# Redesigning an antibody Fv against a Smr/MutS family protein

The target is a Smr/MutS family protein from Eubacteriales.

Target sequence (residues written without a prefix): MELDLHGKNLFQARTAVMSALARATAADYRLRIIHGHKQGSAIRDMVRSEFKNHPRVIRMESSPNPGQTIFVLREYA

Starting Fv (heavy chain H: and light chain L:, each numbered sequentially): VH: EVQLLESGGGLVQPGGSLRLSCAASGLTLSNYGITWVRQAPGKGLEWVSGIAPGGDRTYYADSVKGRFTISRDNSKNTLYLQMNSLRAEDTAVYYCAKTPHPDDKRSYWGQGTLVTVSS VL: DIQMTQSPSSLSASVGDRVTITCRSSQGVNDAVAWYQQKPEKAPQSLIYAADKLQSGVPSRFSGSGSGTDFTLTISNLQPEDFATYYCQQDLKPPKTFGGGTKVEIK

This is the structural model for those sequences.
Amino acid sequence: MELDLHGKNLFQARTAVMSALARATAADYRLRIIHGHKQGSAIRDMVRSEFKNHPRVIRMESSPNPGQTIFVLREYA
Amino acid sequence: EVQLLESGGGLVQPGGSLRLSCAASGLTLSNYGITWVRQAPGKGLEWVSGIAPGGDRTYYADSVKGRFTISRDNSKNTLYLQMNSLRAEDTAVYYCAKTPHPDDKRSYWGQGTLVTVSS
Amino acid sequence: DIQMTQSPSSLSASVGDRVTITCRSSQGVNDAVAWYQQKPEKAPQSLIYAADKLQSGVPSRFSGSGSGTDFTLTISNLQPEDFATYYCQQDLKPPKTFGGGTKVEIK
Repeated sequence: MELDLHGKNLFQARTAVMSALARATAADYRLRIIHGHKQGSAIRDMVRSEFKNHPRVIRMESSPNPGQTIFVLREYA
Repeated sequence: EVQLLESGGGLVQPGGSLRLSCAASGLTLSNYGITWVRQAPGKGLEWVSGIAPGGDRTYYADSVKGRFTISRDNSKNTLYLQMNSLRAEDTAVYYCAKTPHPDDKRSYWGQGTLVTVSS
Repeated sequence: DIQMTQSPSSLSASVGDRVTITCRSSQGVNDAVAWYQQKPEKAPQSLIYAADKLQSGVPSRFSGSGSGTDFTLTISNLQPEDFATYYCQQDLKPPKTFGGGTKVEIK
């Protein structure tokens, strides 16, 4: 599952992340969030801080792309 | 056709060690989550240990942490369970199983190998 | 850890019956629940994945339902080969615990 947050303000981005997490199923092992850095780091920092303890987010994985954050929703093993 | 074949079971005294093997054919083990599941005689299924695709994460039930080690040899397409400090309550049939994955949703189980821990 | 509470532990039924087995998780597991059938001295076999999806080759008289914490396996028109023990498992995150099992016996 991918979610592109480019062009959204913080409220729109937060709402989009909440909606994606609500729609996720057992087929969705990862949610790849594309937030970029055009508006500074505000969207990235919101994503990483406000969803860290969300019930559907088991953990966050490192991405080599600084414009992306990966939520782990289900473990393979 | 996918096959998983466990081996290495047998009779061992308490405090002893065994290494179980799970040889795979028809699939590449490193692409999938693989687990060990055990079943004591007359009892239900108990999840024991798991290893993630690529091997970067391993997991253990509390009952076996510190005593059992899951590993994989990709060149032999084989999963291992090293069992140390064995106890009578570890007596069970041990199965290896491939977990569902987005690329292959089927679960495959081996036939099991019996481990008996007895004086 | 997520506990899986399965009920009943056993039931007696006749060929042609509809039987229902339930499984409750101690935490939400979305639809990440699998069901297995095990016959004596055999390895478990997969029936259902993702709460309600049949594995390939499983007869349509088997069905699964549920989401969140409450899950059900239903066998309609029970056949002689369906007398076995059934297990649920949460498949969300390790430890990927099993229910205690339900033995379905001939009446």

Every structure and outcome here is a computed prediction, plausible but untested by experiment.

## 1. H:I51→L/L:D91→Q

Is H:I51→L/L:D91→Q worth making? Prediction: probably, yes. A gain in binding is expected.

In CDR-L3, L:D91 forms a salt bridge with the target's R74. Glutamine replaces it with a neutral hydrogen bond and keeps the backbone bond to the same arginine, so a negative charge seems unnecessary here. Nearby, L:K96 shifts a hydrogen bond from the backbone of Y76 to that of A77. H:51, in CDR-H2, only grazes A77 either way. Neither change can be credited alone, and both enter the working design.

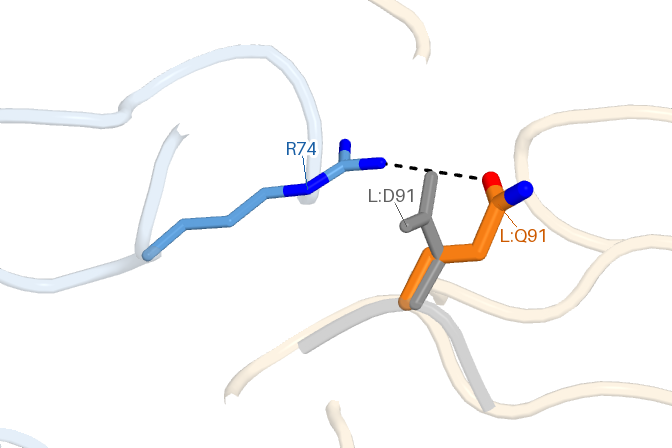
L:D91→Q beside R74, with the old side chain gray, the new one orange and the target blue. The close-ups each come from a single predicted structure, whose polar contacts are dashed; the text counts only contacts that most of the models share.

## 2. H:G33→N/H:G50→A

In the model, does H:G33→N/H:G50→A tighten or loosen the complex? Prediction: it loosens it greatly.

These glycines, in CDR-H1 and CDR-H2, sit close to the target's last residue, A77, and H:G33 also brushes Y76. With both replaced, no reliable binding arrangement emerges. Glycine has no side chain, so the pair may leave room that the target's tail needs. Both stay.

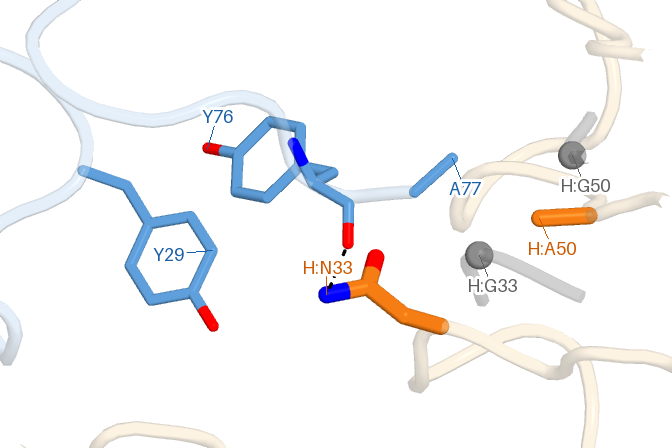
H:G33→N/H:G50→A with target residues Y29, Y76 and A77.

## 3. L:D31→A/L:K96→L

With L:D31→A/L:K96→L, is binding tightened or loosened? Prediction: much loosened, by the look of it.

Leucine at L:96 still rests against A77 but cannot make lysine's hydrogen bonds to the backbone of E75 and A77. In CDR-L1, alanine gives up L:D31's packing against T25 and A26 and its bond to the A26 backbone. L:N30 also loses a bond to R56. Releasing the tail's backbone is a plausible cause, though the changes are not separated. Neither is kept.

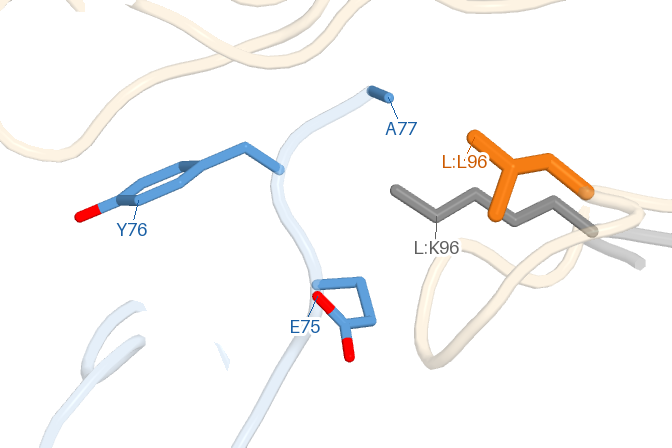
L:K96→L beside the target's E75, Y76 and A77.

## 4. H:P100→I

Would H:P100→I pay off? Prediction: probably not; binding is expected to fall sharply.

The backbone of H:P100, in CDR-H3, hydrogen-bonds to the target's Y29. Isoleucine loses that bond and only skims Y29, R74 and Y76. Proline's ring restricts the backbone, and probably holds this loop in a shape that meets Y29. The proline stays.

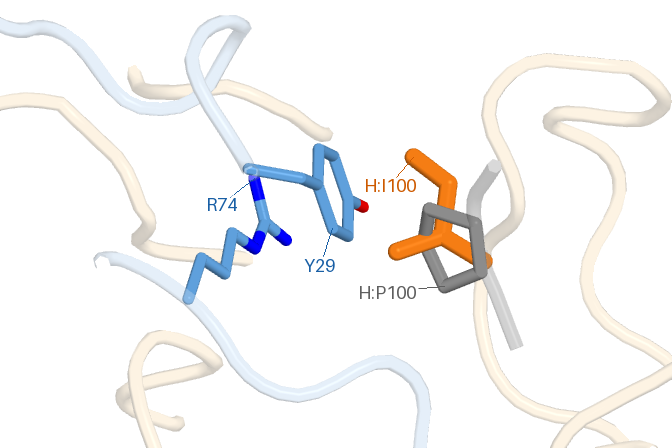
H:P100→I near target residues Y29 and R74.

## 5. H:P102→D/L:N30→T

Does H:P102→D/L:N30→T make the modelled complex tighter or looser? Prediction: far looser.

H:P102 lies against the target's Y29 and Y76. Aspartate keeps those contacts and adds hydrogen bonds to Y76 and the Y29 backbone. Threonine at L:30 touches R56 without asparagine's hydrogen bond, while L:D31 gains a salt bridge to that arginine and H:Y59 loses a bond to E75.

These mixed contacts do not explain so large a drop. Possibly a charge is costly to bury against two aromatic rings, or the loop misses proline's stiffness. The working design is unchanged.

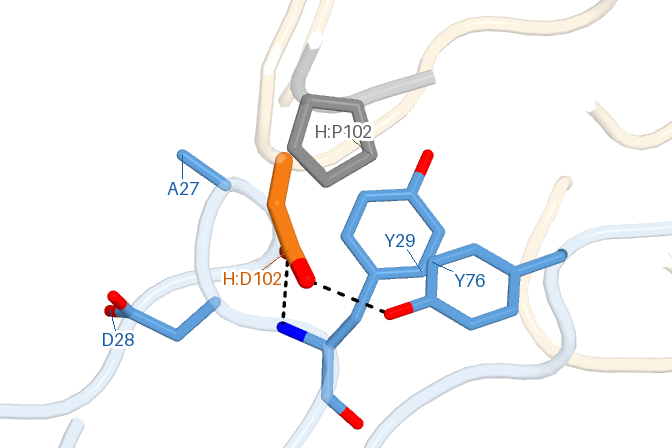
H:P102→D among the target's A27, D28, Y29 and Y76.

## 6. H:L51→F/L:A32→P

Is there a case for H:L51→F/L:A32→P? Prediction: probably not; a large loss of binding is expected.

H:L51 makes only glancing contact with A77, as does L:A32 with A26 and R74, yet the variant cannot be placed on the target with confidence. A bulky ring might distort CDR-H2, or proline might constrain CDR-L1; this trial cannot tell which. Both changes are dropped.

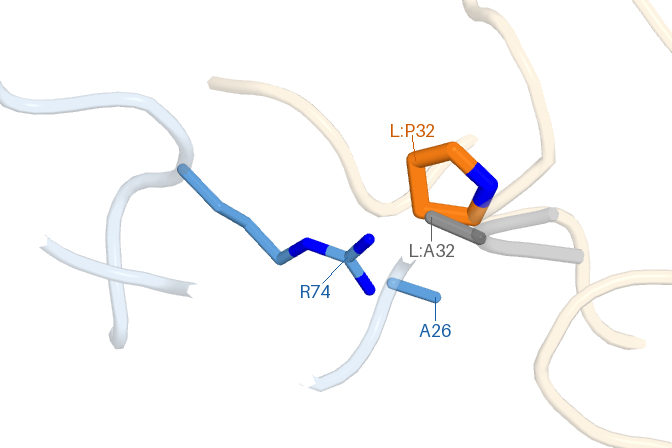
L:A32→P next to target residues A26 and R74.

## 7. H:A52→Y/H:T99→A

With H:A52→Y/H:T99→A, does binding strengthen or weaken? Prediction: it appears to strengthen.

H:A52, in CDR-H2, hardly reaches A77. Tyrosine lies along E75, Y76 and A77 and hydrogen-bonds to the target's R30, R59 and E75. A ring with a polar tip suits this spot, where the tail runs beside charged side chains.

Alanine at H:99 gives up threonine's bond to the Y76 backbone, and H:Y59 loses its bond to E75. The tyrosine's contacts probably outweigh these losses, although it is not tested alone. Both changes join the working design.

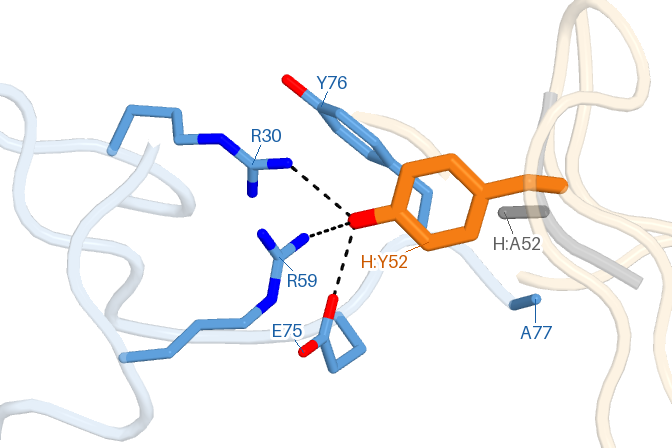
H:A52→Y with the target's R30, R59, E75, Y76 and A77.

## 8. H:P53→W

In the model, does H:P53→W firm up or weaken the complex? Prediction: it weakens it severely.

H:P53 sits against the target's Y76, right after the new tyrosine in CDR-H2. With tryptophan there, no convincing complex forms. The large indole may not fit, or the loop may depend on proline for its shape. The change is rejected.

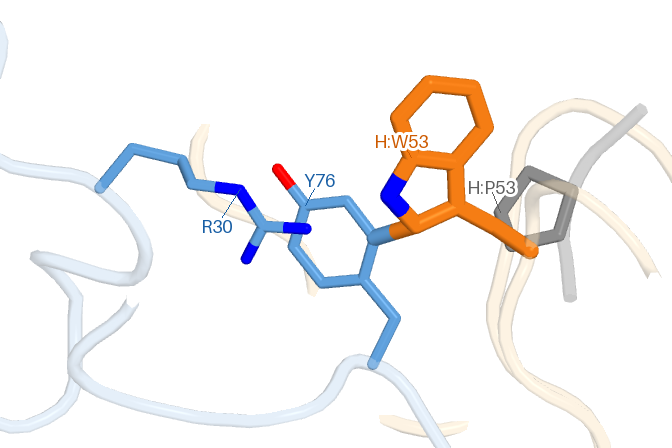
H:P53→W near target residues R30 and Y76.

## 9. H:P53→L/L:L92→A

Is binding tighter or looser with H:P53→L/L:L92→A? Prediction: much looser, it seems.

L:L92 leans on R74 and shares a backbone-to-backbone hydrogen bond with E75. The variant has no dependable placement, so its contacts cannot be read. Two different replacements for H:P53 now coincide with large losses, hinting that proline itself matters, though trimming L:L92 could also contribute. Neither change is carried forward.

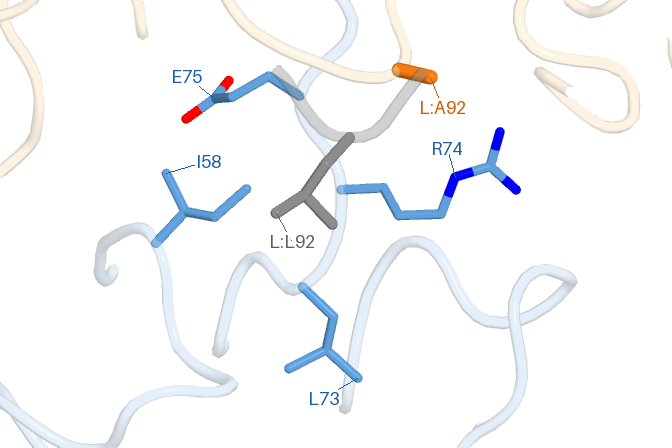
L:L92→A beside the target's I58, L73, R74 and E75.

## 10. L:N30→R/L:A32→P

Is L:N30→R/L:A32→P worthwhile? Prediction: not for binding; about the same strength is expected.

L:N30 now scarcely meets R56. Arginine packs against it and bonds to the L73 backbone, but brings two positive charges together. Proline at L:32 fits more closely against A26 and R74 than alanine does. Gains and repulsion may cancel, and the working design stays as it is. Proline's tolerance here suggests that H:L51→F is the likelier problem in trial 6.

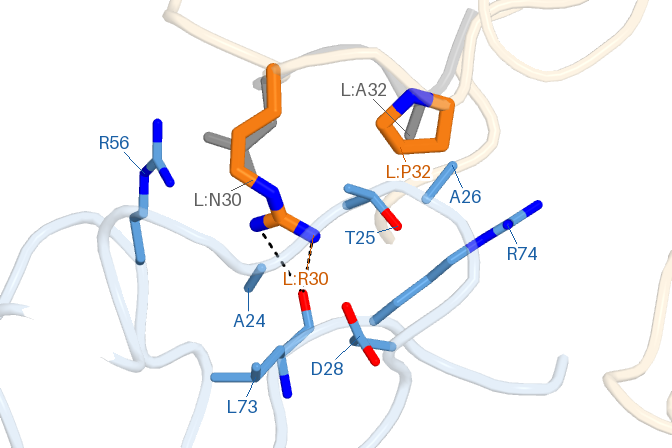
L:N30→R/L:A32→P with target residues including A26, R56, L73 and R74.

## 11. H:Y52→A/L:Q91→D

Does H:Y52→A/L:Q91→D tighten or loosen the computed complex? Prediction: it loosens it substantially.

Both positions return to their starting residues. Alanine forfeits the tyrosine's bonds to R30, R59 and E75 and its packing along the tail. Aspartate restores the R74 salt bridge and H:Y59 regains its bond to E75, but these apparently fall short. The result supports keeping H:Y52 and L:Q91, without dividing the credit between them.

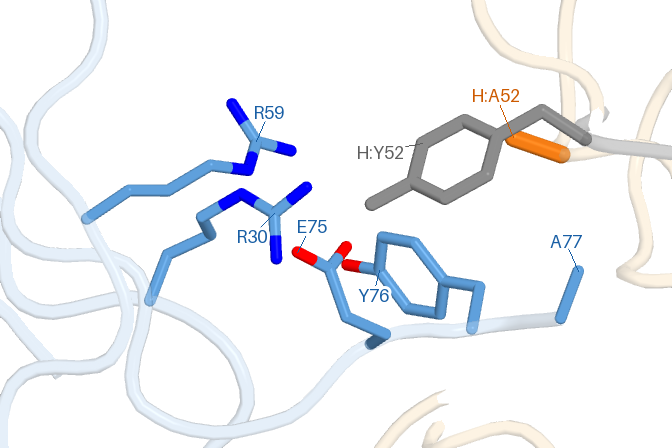
H:Y52→A with the target's R30, R59, E75, Y76 and A77.

## 12. L:D31→S

With L:D31→S, is binding tightened or loosened? Prediction: tightened, by the look of it.

Aspartate packs against T25 and A26 and bonds to the A26 backbone. Serine merely brushes A26, while its neighbour L:A32 settles against R74. The contacts alone do not explain the gain, though a small neutral residue may be cheaper to pull out of water. Serine enters the working design. Since it sheds the same contacts as alanine in trial 3, L:K96→L becomes the stronger suspect for that loss.

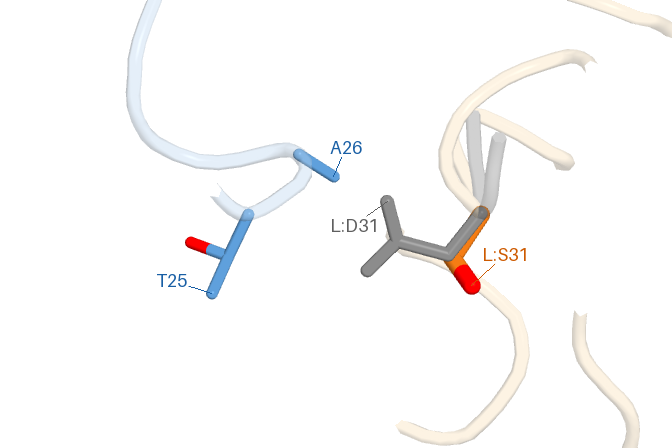
L:D31→S next to target residues T25 and A26.

## 13. H:Y59→R/L:Q91→L

Would the binder benefit from H:Y59→R/L:Q91→L? Prediction: probably not; binding is expected to drop steeply.

H:Y59 rests against A77, and L:Q91 bonds to R74 through both backbone and side chain. The variant finds no trustworthy fit. Leucine offers R74 no polar side chain, unlike aspartate or glutamine, and arginine at H:59 removes an aromatic surface beside the tail. Either could be responsible, and neither is kept.

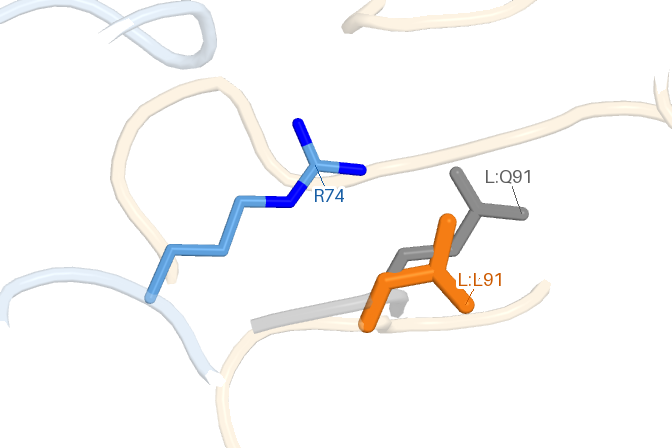
L:Q91→L beside the target's R74, with the variant laid onto the working design's pose.

## 14. H:L51→A/L:N30→A

In the model, is the complex tighter or looser after H:L51→A/L:N30→A? Prediction: it is far looser.

H:L51 only grazes A77, and L:N30 lightly meets T25, A26, R56 and L73. Such faint contacts do not explain why the variant's position on the target becomes uncertain. H:51 may support CDR-H2 from within, where isoleucine or leucine fits but alanine is too small and phenylalanine too large. Both changes are discarded.

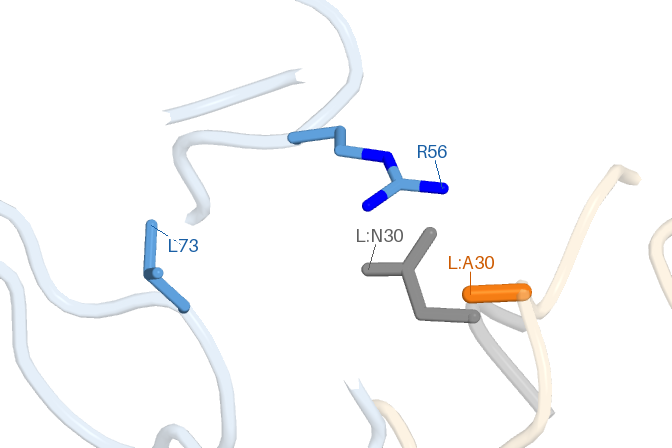
L:N30→A near the target's R56 and L73, overlaid on the working design's pose.

## 15. H:Y52→W/L:N30→E

With H:Y52→W/L:N30→E, is binding stronger or weaker? Prediction: seemingly much weaker.

Glutamate at L:30 could in principle pair with R56, but no credible bound structure emerges. Tryptophan is bulkier than tyrosine and lacks its hydroxyl, so it probably cannot reproduce the bonds to R30, R59 and E75. A penalty from the glutamate cannot be excluded. The working design stands.

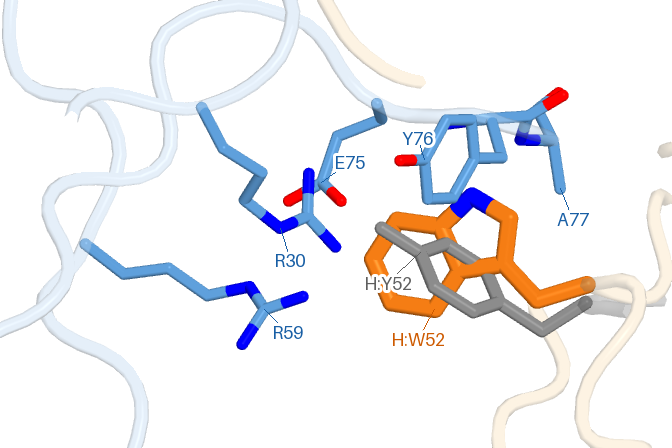
H:Y52→W with the target's R30, R59, E75, Y76 and A77, superimposed on the working design's pose.

## What this target wants

The best design overall comes from trial 12 and carries H:I51→L/H:A52→Y/H:T99→A/L:D31→S/L:D91→Q. It is predicted to bind far better than the starting Fv, with a confidently modelled interface.

Final sequence: VH: EVQLLESGGGLVQPGGSLRLSCAASGLTLSNYGITWVRQAPGKGLEWVSGLYPGGDRTYYADSVKGRFTISRDNSKNTLYLQMNSLRAEDTAVYYCAKAPHPDDKRSYWGQGTLVTVSS VL: DIQMTQSPSSLSASVGDRVTITCRSSQGVNSAVAWYQQKPEKAPQSLIYAADKLQSGVPSRFSGSGSGTDFTLTISNLQPEDFATYYCQQQLKPPKTFGGGTKVEIK

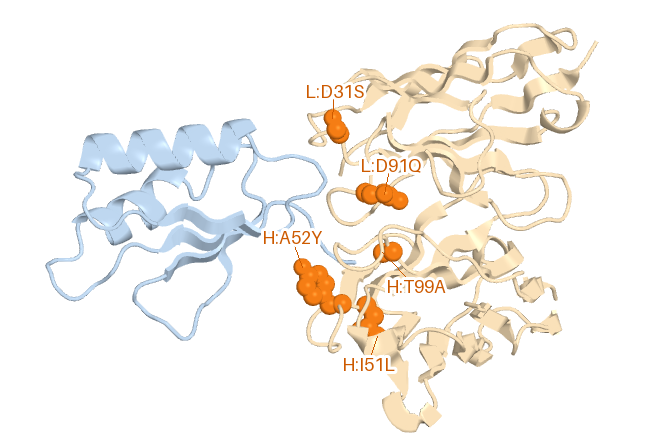
The final complex, with the target pale blue, the binder pale orange and side chains that differ from the start as orange spheres.

The predictions favor a binder that grips the target's tail, R74 to A77, along with nearby Y29, R30 and R59. Tyrosine at H:52 supplies both packing and hydrogen bonds. CDR-L3 contributes a polar glutamine at L:91 for R74, a leucine at L:92 against I58 and R74, and a lysine at L:96 for the tail's backbone.

Around these, the predictions favor prolines at H:53, H:100 and H:102 beside the target's tyrosines, glycines at H:33 and H:50, a medium aliphatic residue at H:51, tyrosine at H:59 and serine at L:31. Single changes support H:P53, H:P100 and L:S31; the other preferences are inferred from pairs.

They argue against crowding the tail, replacing those heavy-chain prolines, or trading the polar side chains at L:91 and L:96 for hydrophobic ones. Extra hydrogen bonds or salt bridges do not by themselves ensure better predicted binding.